Editing a minibinder against a Hyphomicrobiales protein adenylyltransferase

The target, a protein adenylyltransferase from Hyphomicrobiales: MAETGPKGSYTYPNISDDPDRRDVLRNKLGIQSHKELRVEEYRATAFRLAEITEGDGPKGAFDAQHLKAIHGHIFQDIYEWAGHTRNESPVVDGQRVEPIGNLSKGGTSFLHGSRIEMGLDEAFRPIRNPEILRGSSVERFAEIAGKVLAELNYVHPFREGNGRTQEALDQGVFSAAVIINILARKRDPQPAAILSIPDALRLTHEPVADCARYDSLRRAS

The starting binder, 92 residues long: MRRDDRDDRDDDDDRREDREMVRLLKQIISNVNKIFQDLRRLFRNDDDDGDDGISDRQMRRRINRRTNATDRLARRLMSFRGFDEFLDFLLR

Predicted starting complex, target first:
């Protein structure tokens, strides 16, 4: 039936006085209860997060587009706006949502929505430094992942799901840096080439596809 | 044996080795991701969650086990005769 609340809202219309049924996010399951949505959201996202931890997540260069792809993967079963930042206007329940400029949680103000693209660019800056791969320890890579996480936490680019999405990306940053450090050091203890974190992370996201291409190229030779 | 038969068999062995190298790499990725999760739990050492019974000592032992397992997988991966070519391809 046609909606009667504000057009372009992330939330269902407030027609009940029950706090559990007010300001509930529009979702693919039609759930209009916070308690119910929380349960179903966590169940569905837990499955998608496990896929990412097993190395079956979205590929990318650990930039804004990759962060959006991760959010889209995690929340694909729950929200039509999965993969879209709060400064965008995706279609939800047939209407474009209004961008969110100001957002706060528990007294903490986040970056204004109009600056999200710049904020994401700054947040990813630590993983653009090619010196990260030279002689760095696991502890150093964990520190860098922590810096990326801290900046992403301030940017707060999504309407919801920022925590899980940001940690999944940081997991990828950490893991790729560790894996490339291990493999490069054991093959060449003094590597001359500098491999950026985005390049290393690409290797960890599609080993099956890369192997198939490799096998095909060997046969052509 | 025929040369064609030997060539086909060598190609099948190479394919099996390539698939095993990919499998090992995926296991390494998974283990390192789990090490990240364990490290995150250590840093999020929430005093409210201290009741879960996992001590810092127990968590460090799990991280050490996963690190040792990852090192063994890496050594196996690097032992394949095709590893250097595999790595060159991946790094292009």
């Amino acid at each position: 039936m046609a909606e009667t609340g504000p057009k372009g809202s992330y939330t269902y219309p407030n027609i009940s006085d029950d706090p559990d049924r007010r300001d509930v996010l529009r979702n693919k399951l039609g759930i209009q209860s916070h308690k119910e949505l929380r349960v179903e959201e966590y169940r569905a996202t837990a499955f998608r997060l496990a896929e990412i931890t097993e190395g079956d997540g979205p590929k990318g260069a650990f930039d804004a587009q990759h962060l959006k792809a991760i959010h889209g993967h995690i929340f694909q079963d729950i929200y039509e706006w999965a993969g879209h930042t709060r400064n965008e206007s995706p279609v939800v329940d047939g209407q474009r949502v209004e961008p969110i400029g100001n957002l706060s949680k528990g007294g903490t103000s986040f970056l204004h929505g109009s600056r999200i693209e710049m904020g994401l660019d700054e947040a990813f800056r630590p993983i653009r430094n090619p010196e990260i791969l030279r002689g760095s320890s696991v502890e150093r890579f964990a520190e860098i992942a922590g810096k990326v996480l801290a900046e992403l936490n301030y940017v707060h680019p999504f309407r919801e799901g920022n925590g899980r999405t940001q940690e999944a990306l940081d997991q990828g940053v950490f893991s790729a840096a560790v894996i490339i450090n291990i493999l490069a050091r054991k093959r060449d203890p003094q590597p001359a080439a500098i491999l950026s974190i985005p390049d290393a992370l690409r290797l960890t996201h599609e080993p099956v596809a890369d192997c198939a291409r490799y096998d095909s190229l060997r046969r052509a030779s | 044996m025929r040369r064609d038969d030997r060539d086909d068999r060598d190609d099948d062995d190479d394919r099996r080795e390539d698939r095993e190298m990919v499998r090992l790499l995926k296991q390494i990725i998974s283990n390192v991701n789990k090490i990240f999760q364990d490290l995150r739990r250590l840093f999020r050492n929430d005093d409210d969650d201290g009741d879960d019974g996992i001590s810092d000592r127990q968590m460090r032992r799990r991280i050490n086990r996963r690190t040792n397992a990852t090192d063994r997988l890496a050594r196996r991966l690097m032992s394949f005769r095709g590893f250097d070519e595999f790595l060159d391809f991946l790094l292009r």

The site centres on a hydrophobic stretch of target helix bearing F174, V178, I179 and L183. Binder helix 1 covers much of it and also meets the target's polar T53, Q171 and S175 and acidic E54, D56 and E167. Binder helices 2 and 3 meet the target's L183 and basic K186 and R187.

All structures and binding effects described here come from computational prediction, not from experiment. Each variant is made from, and compared with, the best design so far, called the parent.

1. Might the N31P/V32A/E85P variant be expected to bind the target more poorly? Yes, poorer binding is expected. In the parent, V32 rests against target F174, S175 and V178, while binder N31 and E85 make no stable contact. The variant cannot be placed reliably on the target. Prolines may disrupt helices 1 and 3, and alanine offers less packing surface, but these effects cannot be separated here.

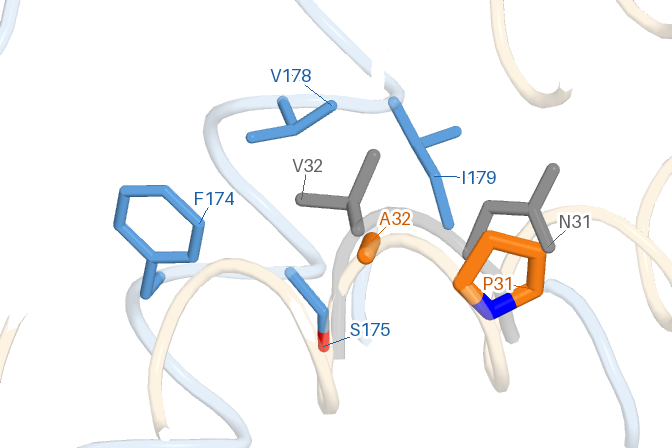
V32A and N31P, with old side chains in gray, new ones in orange, and target F174, S175, V178 and I179 in blue. Dashes in these pictures mark polar contacts in a single prediction; the text follows the consensus of the predictions, so the two can differ.

2. Is N33T likely to gain or lose affinity? It is predicted to lose a great deal. Binder N33, in helix 1, hydrogen-bonds to target S175 and the backbone of target T53, and lies against target Q171. With threonine, no dependable binding arrangement emerges. The shorter, branched side chain probably cannot bridge the two target segments as the amide does.

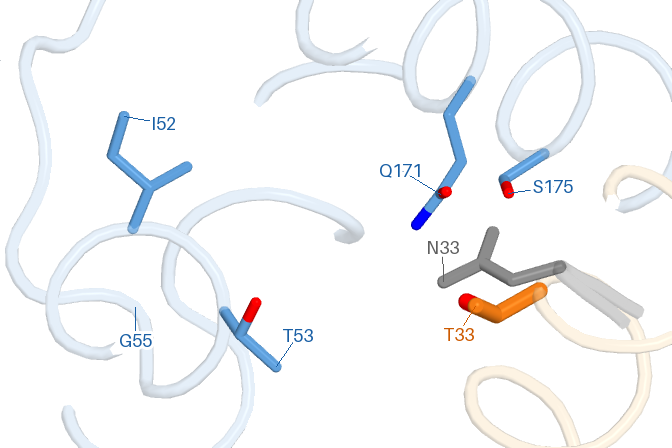
N33T beside target I52, T53, G55, Q171 and S175.

3. Does F36Y reduce the binder's affinity? No, predicted affinity increases. The ring, in helix 1, still lies against target D170, Q171 and F174, and tyrosine adds hydrogen bonds to target D170 and Y214. The binder shifts, bringing its T67 against target I197. A hydroxyl seems to suit this spot, where hydrophobic surface borders a carboxylate. F36Y is carried forward.

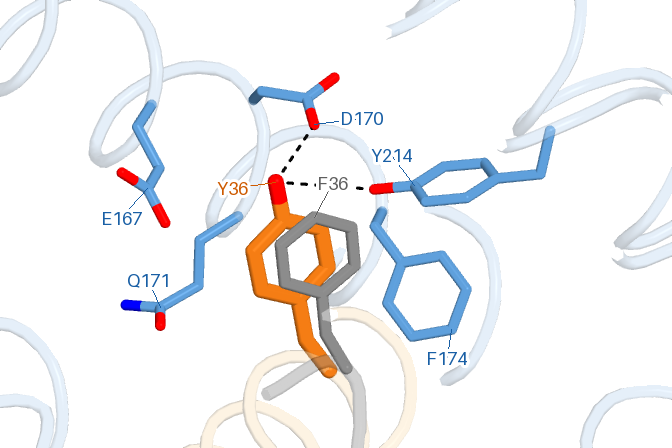
F36Y with target E167, D170, Q171, F174 and Y214, the old binder overlaid on the new pose.

4. How should N33Y be ranked against the parent? Far below it in predicted binding. The asparagine linking target T53 and S175 is removed, and the complex again has no trustworthy pose. Tyrosine is probably too bulky, though its failure alongside the much smaller threonine suggests that the amide's particular geometry matters.

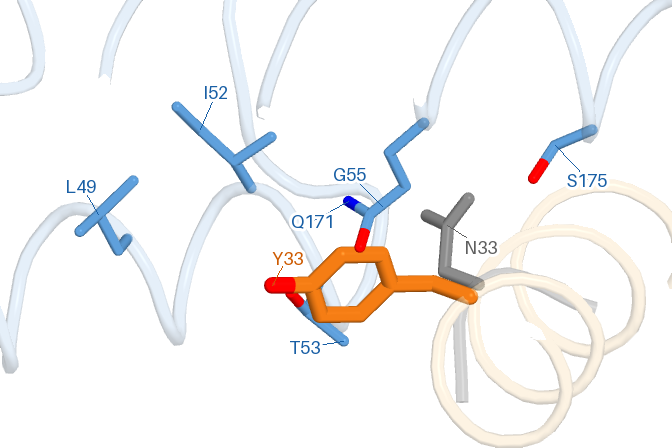
N33Y laid onto the earlier design's pose, with target L49, I52, T53, Q171 and S175.

5. Does L39F/R40F/D88W cost anything in binding? Yes, modelled binding weakens. In helix 1, position 39 loses its contact with target F174, and F40 lies against target L149 and E167 without arginine's salt bridge to the latter. In helix 3, W88 gives up the salt bridge to target R187. The pose also moves. Trading charge pairs for aromatic rings is a plausible cause, although no edit is isolated.

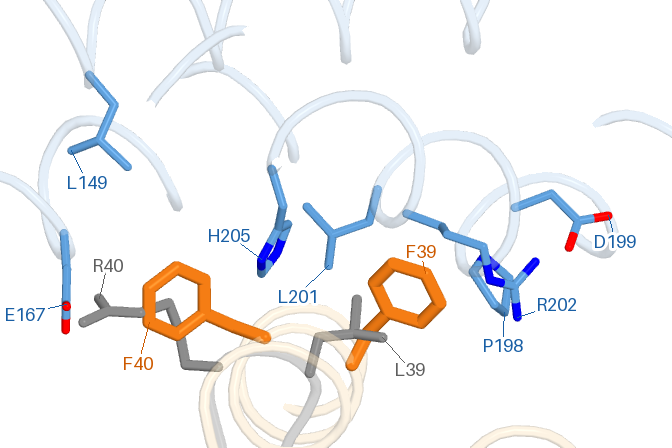
L39F and R40F among target residues including L149, E167 and L201.

6. Might N64S be expected to bind more poorly? No, predicted binding is similar. Neither side chain at this helix 2 position holds a contact with the target. The pose shifts and binder V32 loses touch with target I179, at no evident cost. The parent is kept.

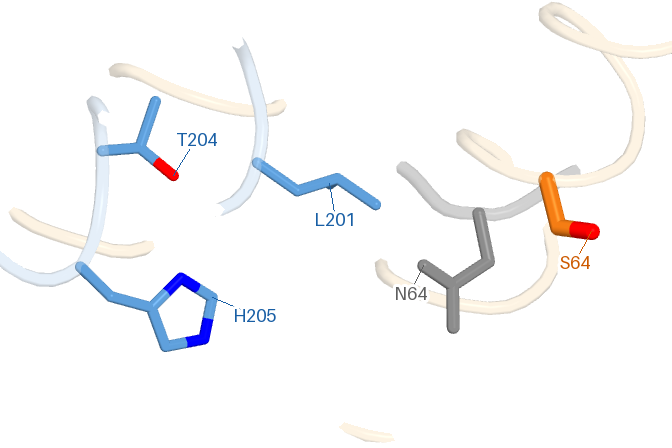
N64S with target L201, T204 and H205.

7. Is M78V likely to gain or lose affinity? A loss is predicted. Binder M78, in helix 2, reaches target L183 and K186, and its backbone hydrogen-bonds to the latter. Valine keeps only the packing against that lysine, and in the shifted pose binder D84 loses a backbone hydrogen bond to target R187. Valine's shorter reach and poorer fit in helices may both contribute.

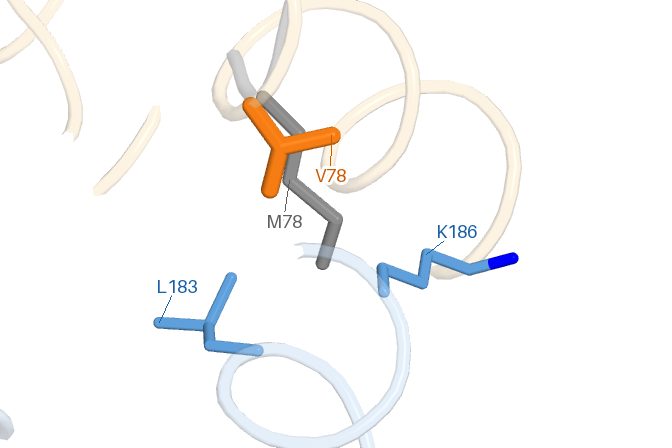
M78V with target L183 and K186, the old binder overlaid on the new pose.

8. Does I28M reduce affinity for the target? No, computed affinity rises. Isoleucine at this helix 1 position touches only target I179, whereas methionine spans target I179 and L183. The pose adjusts, and binder D84 forms a salt bridge with target R187. The longer, flexible chain appears to cover the hydrophobic stretch more fully. I28M joins F36Y in the parent.

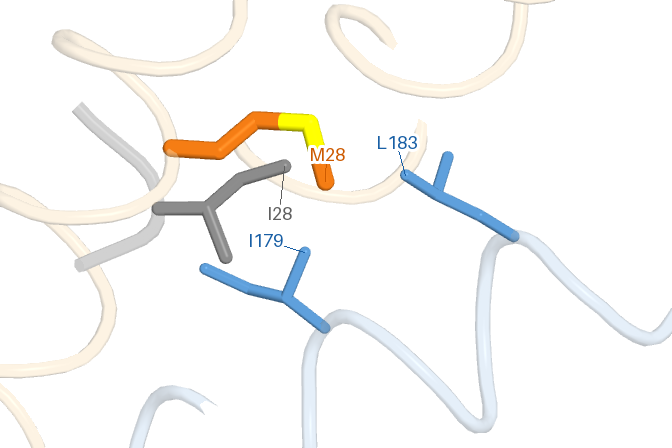
I28M beside target I179 and L183.

9. How should K34M/I35V/Y36F be ranked against the parent? Far below it, by prediction. Along helix 1, position 34 loses its salt bridge to target E54, and position 35 its contact with target I197. The binder moves, and its ring at 36, no longer hydrogen-bonded to target D170, lies against target A142, F174 and S175. Undoing the helpful F36Y probably contributes, but each edit's share is unknown.

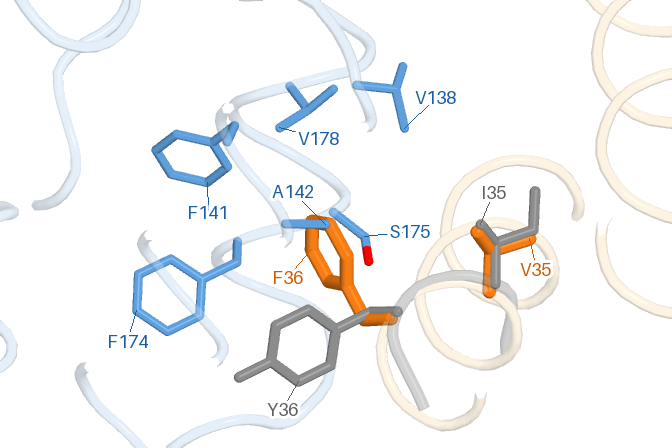
Y36F and I35V with target residues including A142, F174 and S175, the old binder overlaid on the new pose.

10. Does V32A alone cost anything in binding? Yes, binding is predicted to weaken. Valine nestles among target F174, S175, V178 and I179, while alanine reaches only the serine. Binder L91 also leaves target I180, though binder Q37 gains a hydrogen bond to target T53. Removing two methyl groups likely leaves the centre of the interface underfilled.

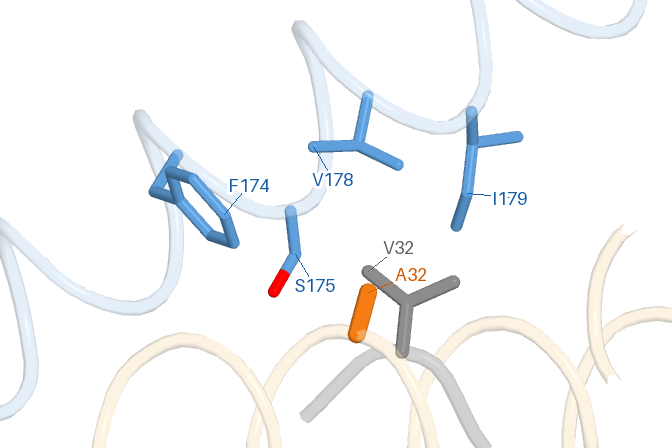
V32A facing target F174, S175, V178 and I179.

11. Might V32A/N45R/L77I be expected to bind more poorly? Yes, weaker binding is expected. Binder A32 again touches only target S175, loop position 45 stays out of contact, and position 77 in helix 2 loses target L183. The shifted pose adds contacts with target T53 and R187, apparently too little to compensate. V32A could explain the loss by itself, so the other edits are hard to judge.

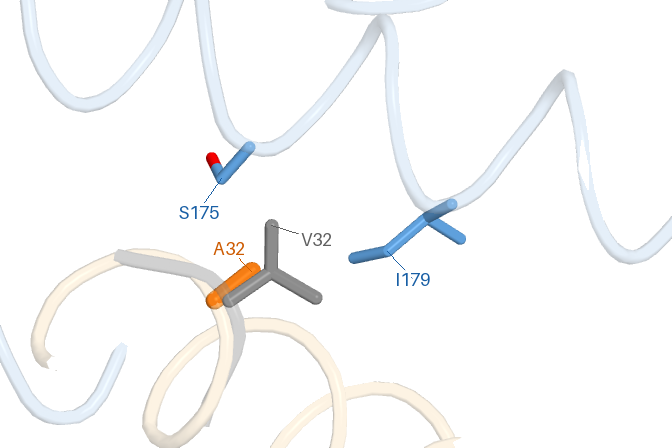
V32A with target S175 and I179, the old binder overlaid on the new pose.

12. Is L77M/L87M/L91E likely to gain or lose affinity? It is expected to lose affinity. The methionines keep the leucines' partners: target L183 for position 77, and target L183 and R187 for position 87. In helix 3, position 91 exchanges packing against target I180 for a salt bridge to target R187. That charge pair may not repay the lost hydrophobic contact, or the methionines may fit less snugly.

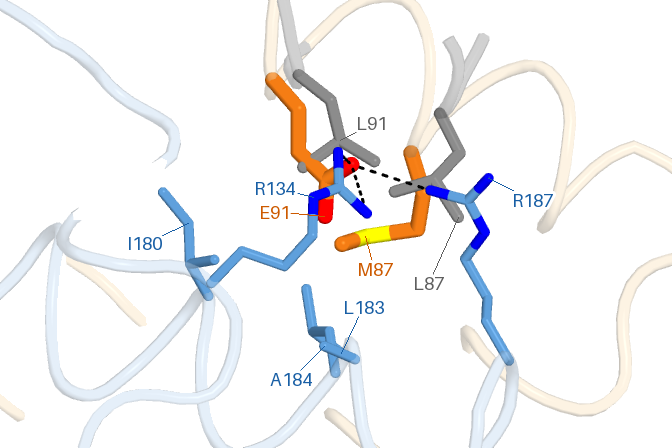
L91E and L87M with target R134, I180, L183, A184 and R187.

13. Does R3K reduce the binder's affinity? No, predicted affinity is steady. The edit preserves a positive charge early in helix 1, away from the target. Binder K34 and Q37 pick up contacts with target T53 as the pose shifts, without evident benefit. The edit is not retained.

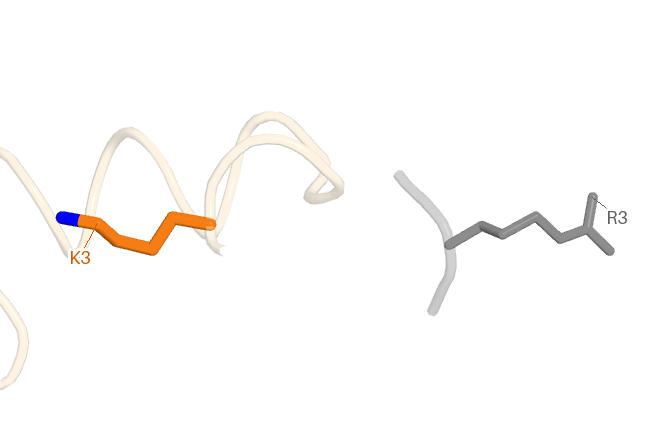
R3K with the old binder overlaid on the new pose and no target residue near enough to draw.

14. How should I54V be ranked against the parent? About level with it in modelled binding. This binder loop position engages the target with neither side chain, so losing a methyl group presumably matters little. The parent stands.

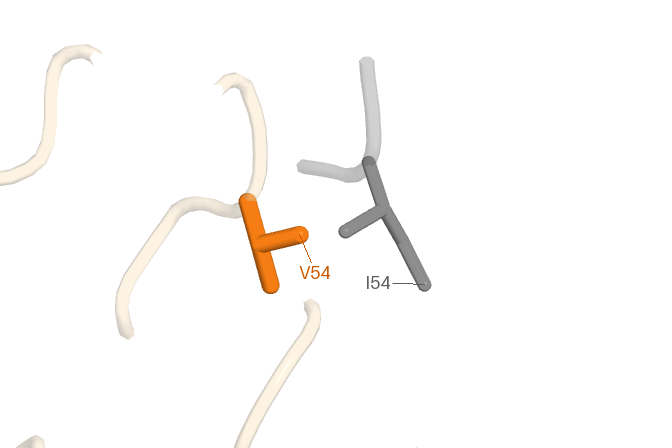
I54V, with no target residue near enough to draw.

15. Does D49G/R75D/L77I cost anything in binding? No, a gain is predicted. In helix 2, R75 has no stable partner, but D75 forms a salt bridge with target K186, while I77 preserves the contact with target L183. Binder loop position 49 stays out of contact. Binder K34 and Q37 also engage target T53, and binder F83 meets target R187. Placing an acid near a target lysine is an appealing explanation, but it is not tested alone. All three edits are carried forward.

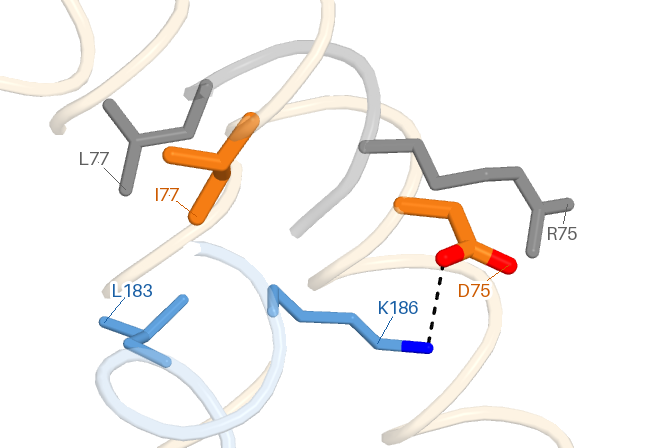
L77I and R75D beside target L183 and K186.

16. Might V22F/V32A/L91R be expected to bind more poorly? Yes, the prediction is for poorer binding. In helix 1, F22 finds a new contact with target C211, but A32 loses target F174 and V178. Binder position 91 leaves target R134 and makes its backbone hydrogen bond to target R202 instead. The shifted pose gains some helix 1 contacts while pulling binder I77 and F83 off target L183. The loss agrees with that of V32A alone, though the other edits may contribute.

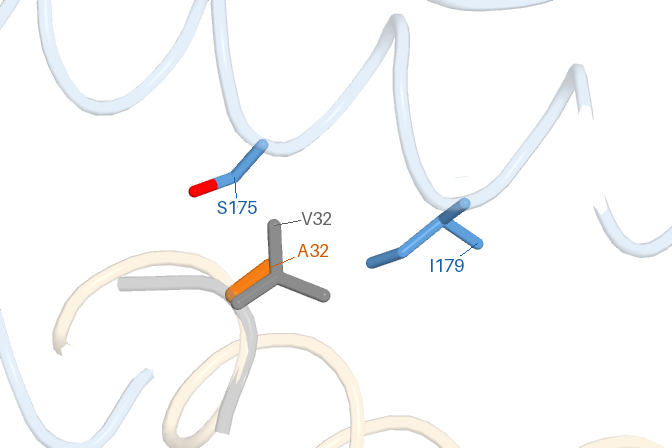
V32A near target S175 and I179, the old binder overlaid on the new pose.

17. Is K26F/L42Y/L87Y likely to gain or lose affinity? Computed affinity falls. In helix 1, the salt bridge from K26 to target D56 gives way to a phenylalanine that only grazes target E54, and position 42 remains without a partner. Binder Y87 keeps leucine's contacts with target L183 and R187, while a shift in pose rearranges others. The lost charge pair is a likely factor, though not an isolated one.

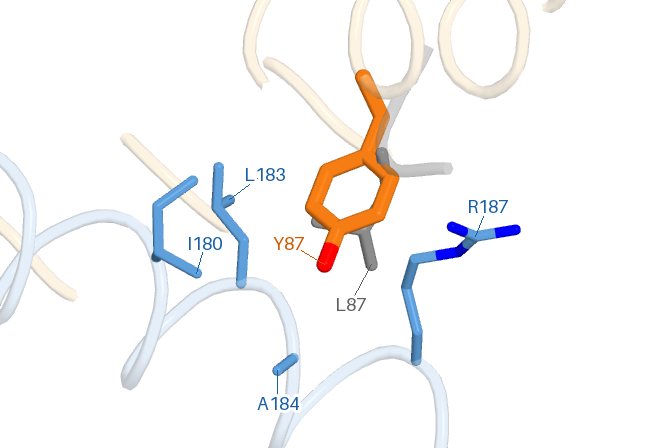
L87Y with target I180, L183, A184 and R187.

The best design overall is variant 15, which carries I28M/F36Y/D49G/R75D/L77I. It is predicted to bind far better than the starting design, and its interface is modelled with confidence.

Its sequence: MRRDDRDDRDDDDDRREDREMVRLLKQMISNVNKIYQDLRRLFRNDDDGGDDGISDRQMRRRINRRTNATDRLADRIMSFRGFDEFLDFLLR

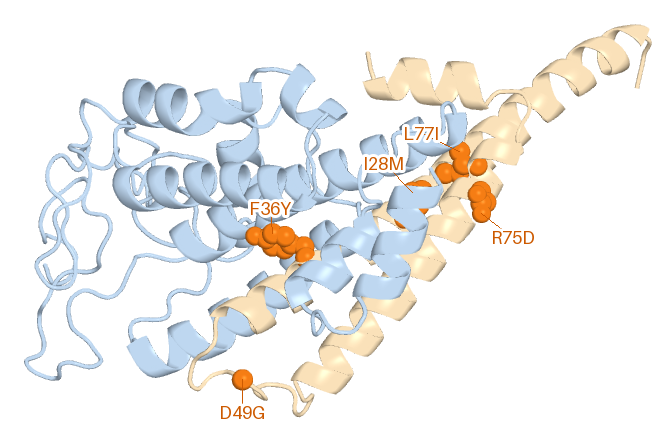
The final complex, with the target in pale blue, the binder in pale orange and side chains that differ from the start as orange spheres.

What does this target want from a binder? The predictions favor a helix that fills the hydrophobic stretch and makes well-placed hydrogen bonds beside it. On binder helix 1, that means methionine at 28 to span target I179 and L183, valine at 32 to fill the centre, asparagine at 33 to bridge target T53 and S175, and tyrosine at 36 to cover target F174 while bonding to target D170. In helix 2, methionine is preferred to valine at 78. Single edits support each of these choices.

With less direct evidence, the predictions also favor hydrophobic binder residues at 77, 83 and 87 around target L183, and complementary charges at the edges. Binder K26, K34 and R40 pair with target D56, E54 and E167, respectively, while binder D75 and D88 pair with target K186 and R187.

The predictions argue most clearly against replacing binder N33 or shrinking binder V32. Combined edits also caution against prolines within the helices and against trading salt bridges for hydrophobic side chains. Conservative edits away from the interface are expected to change little.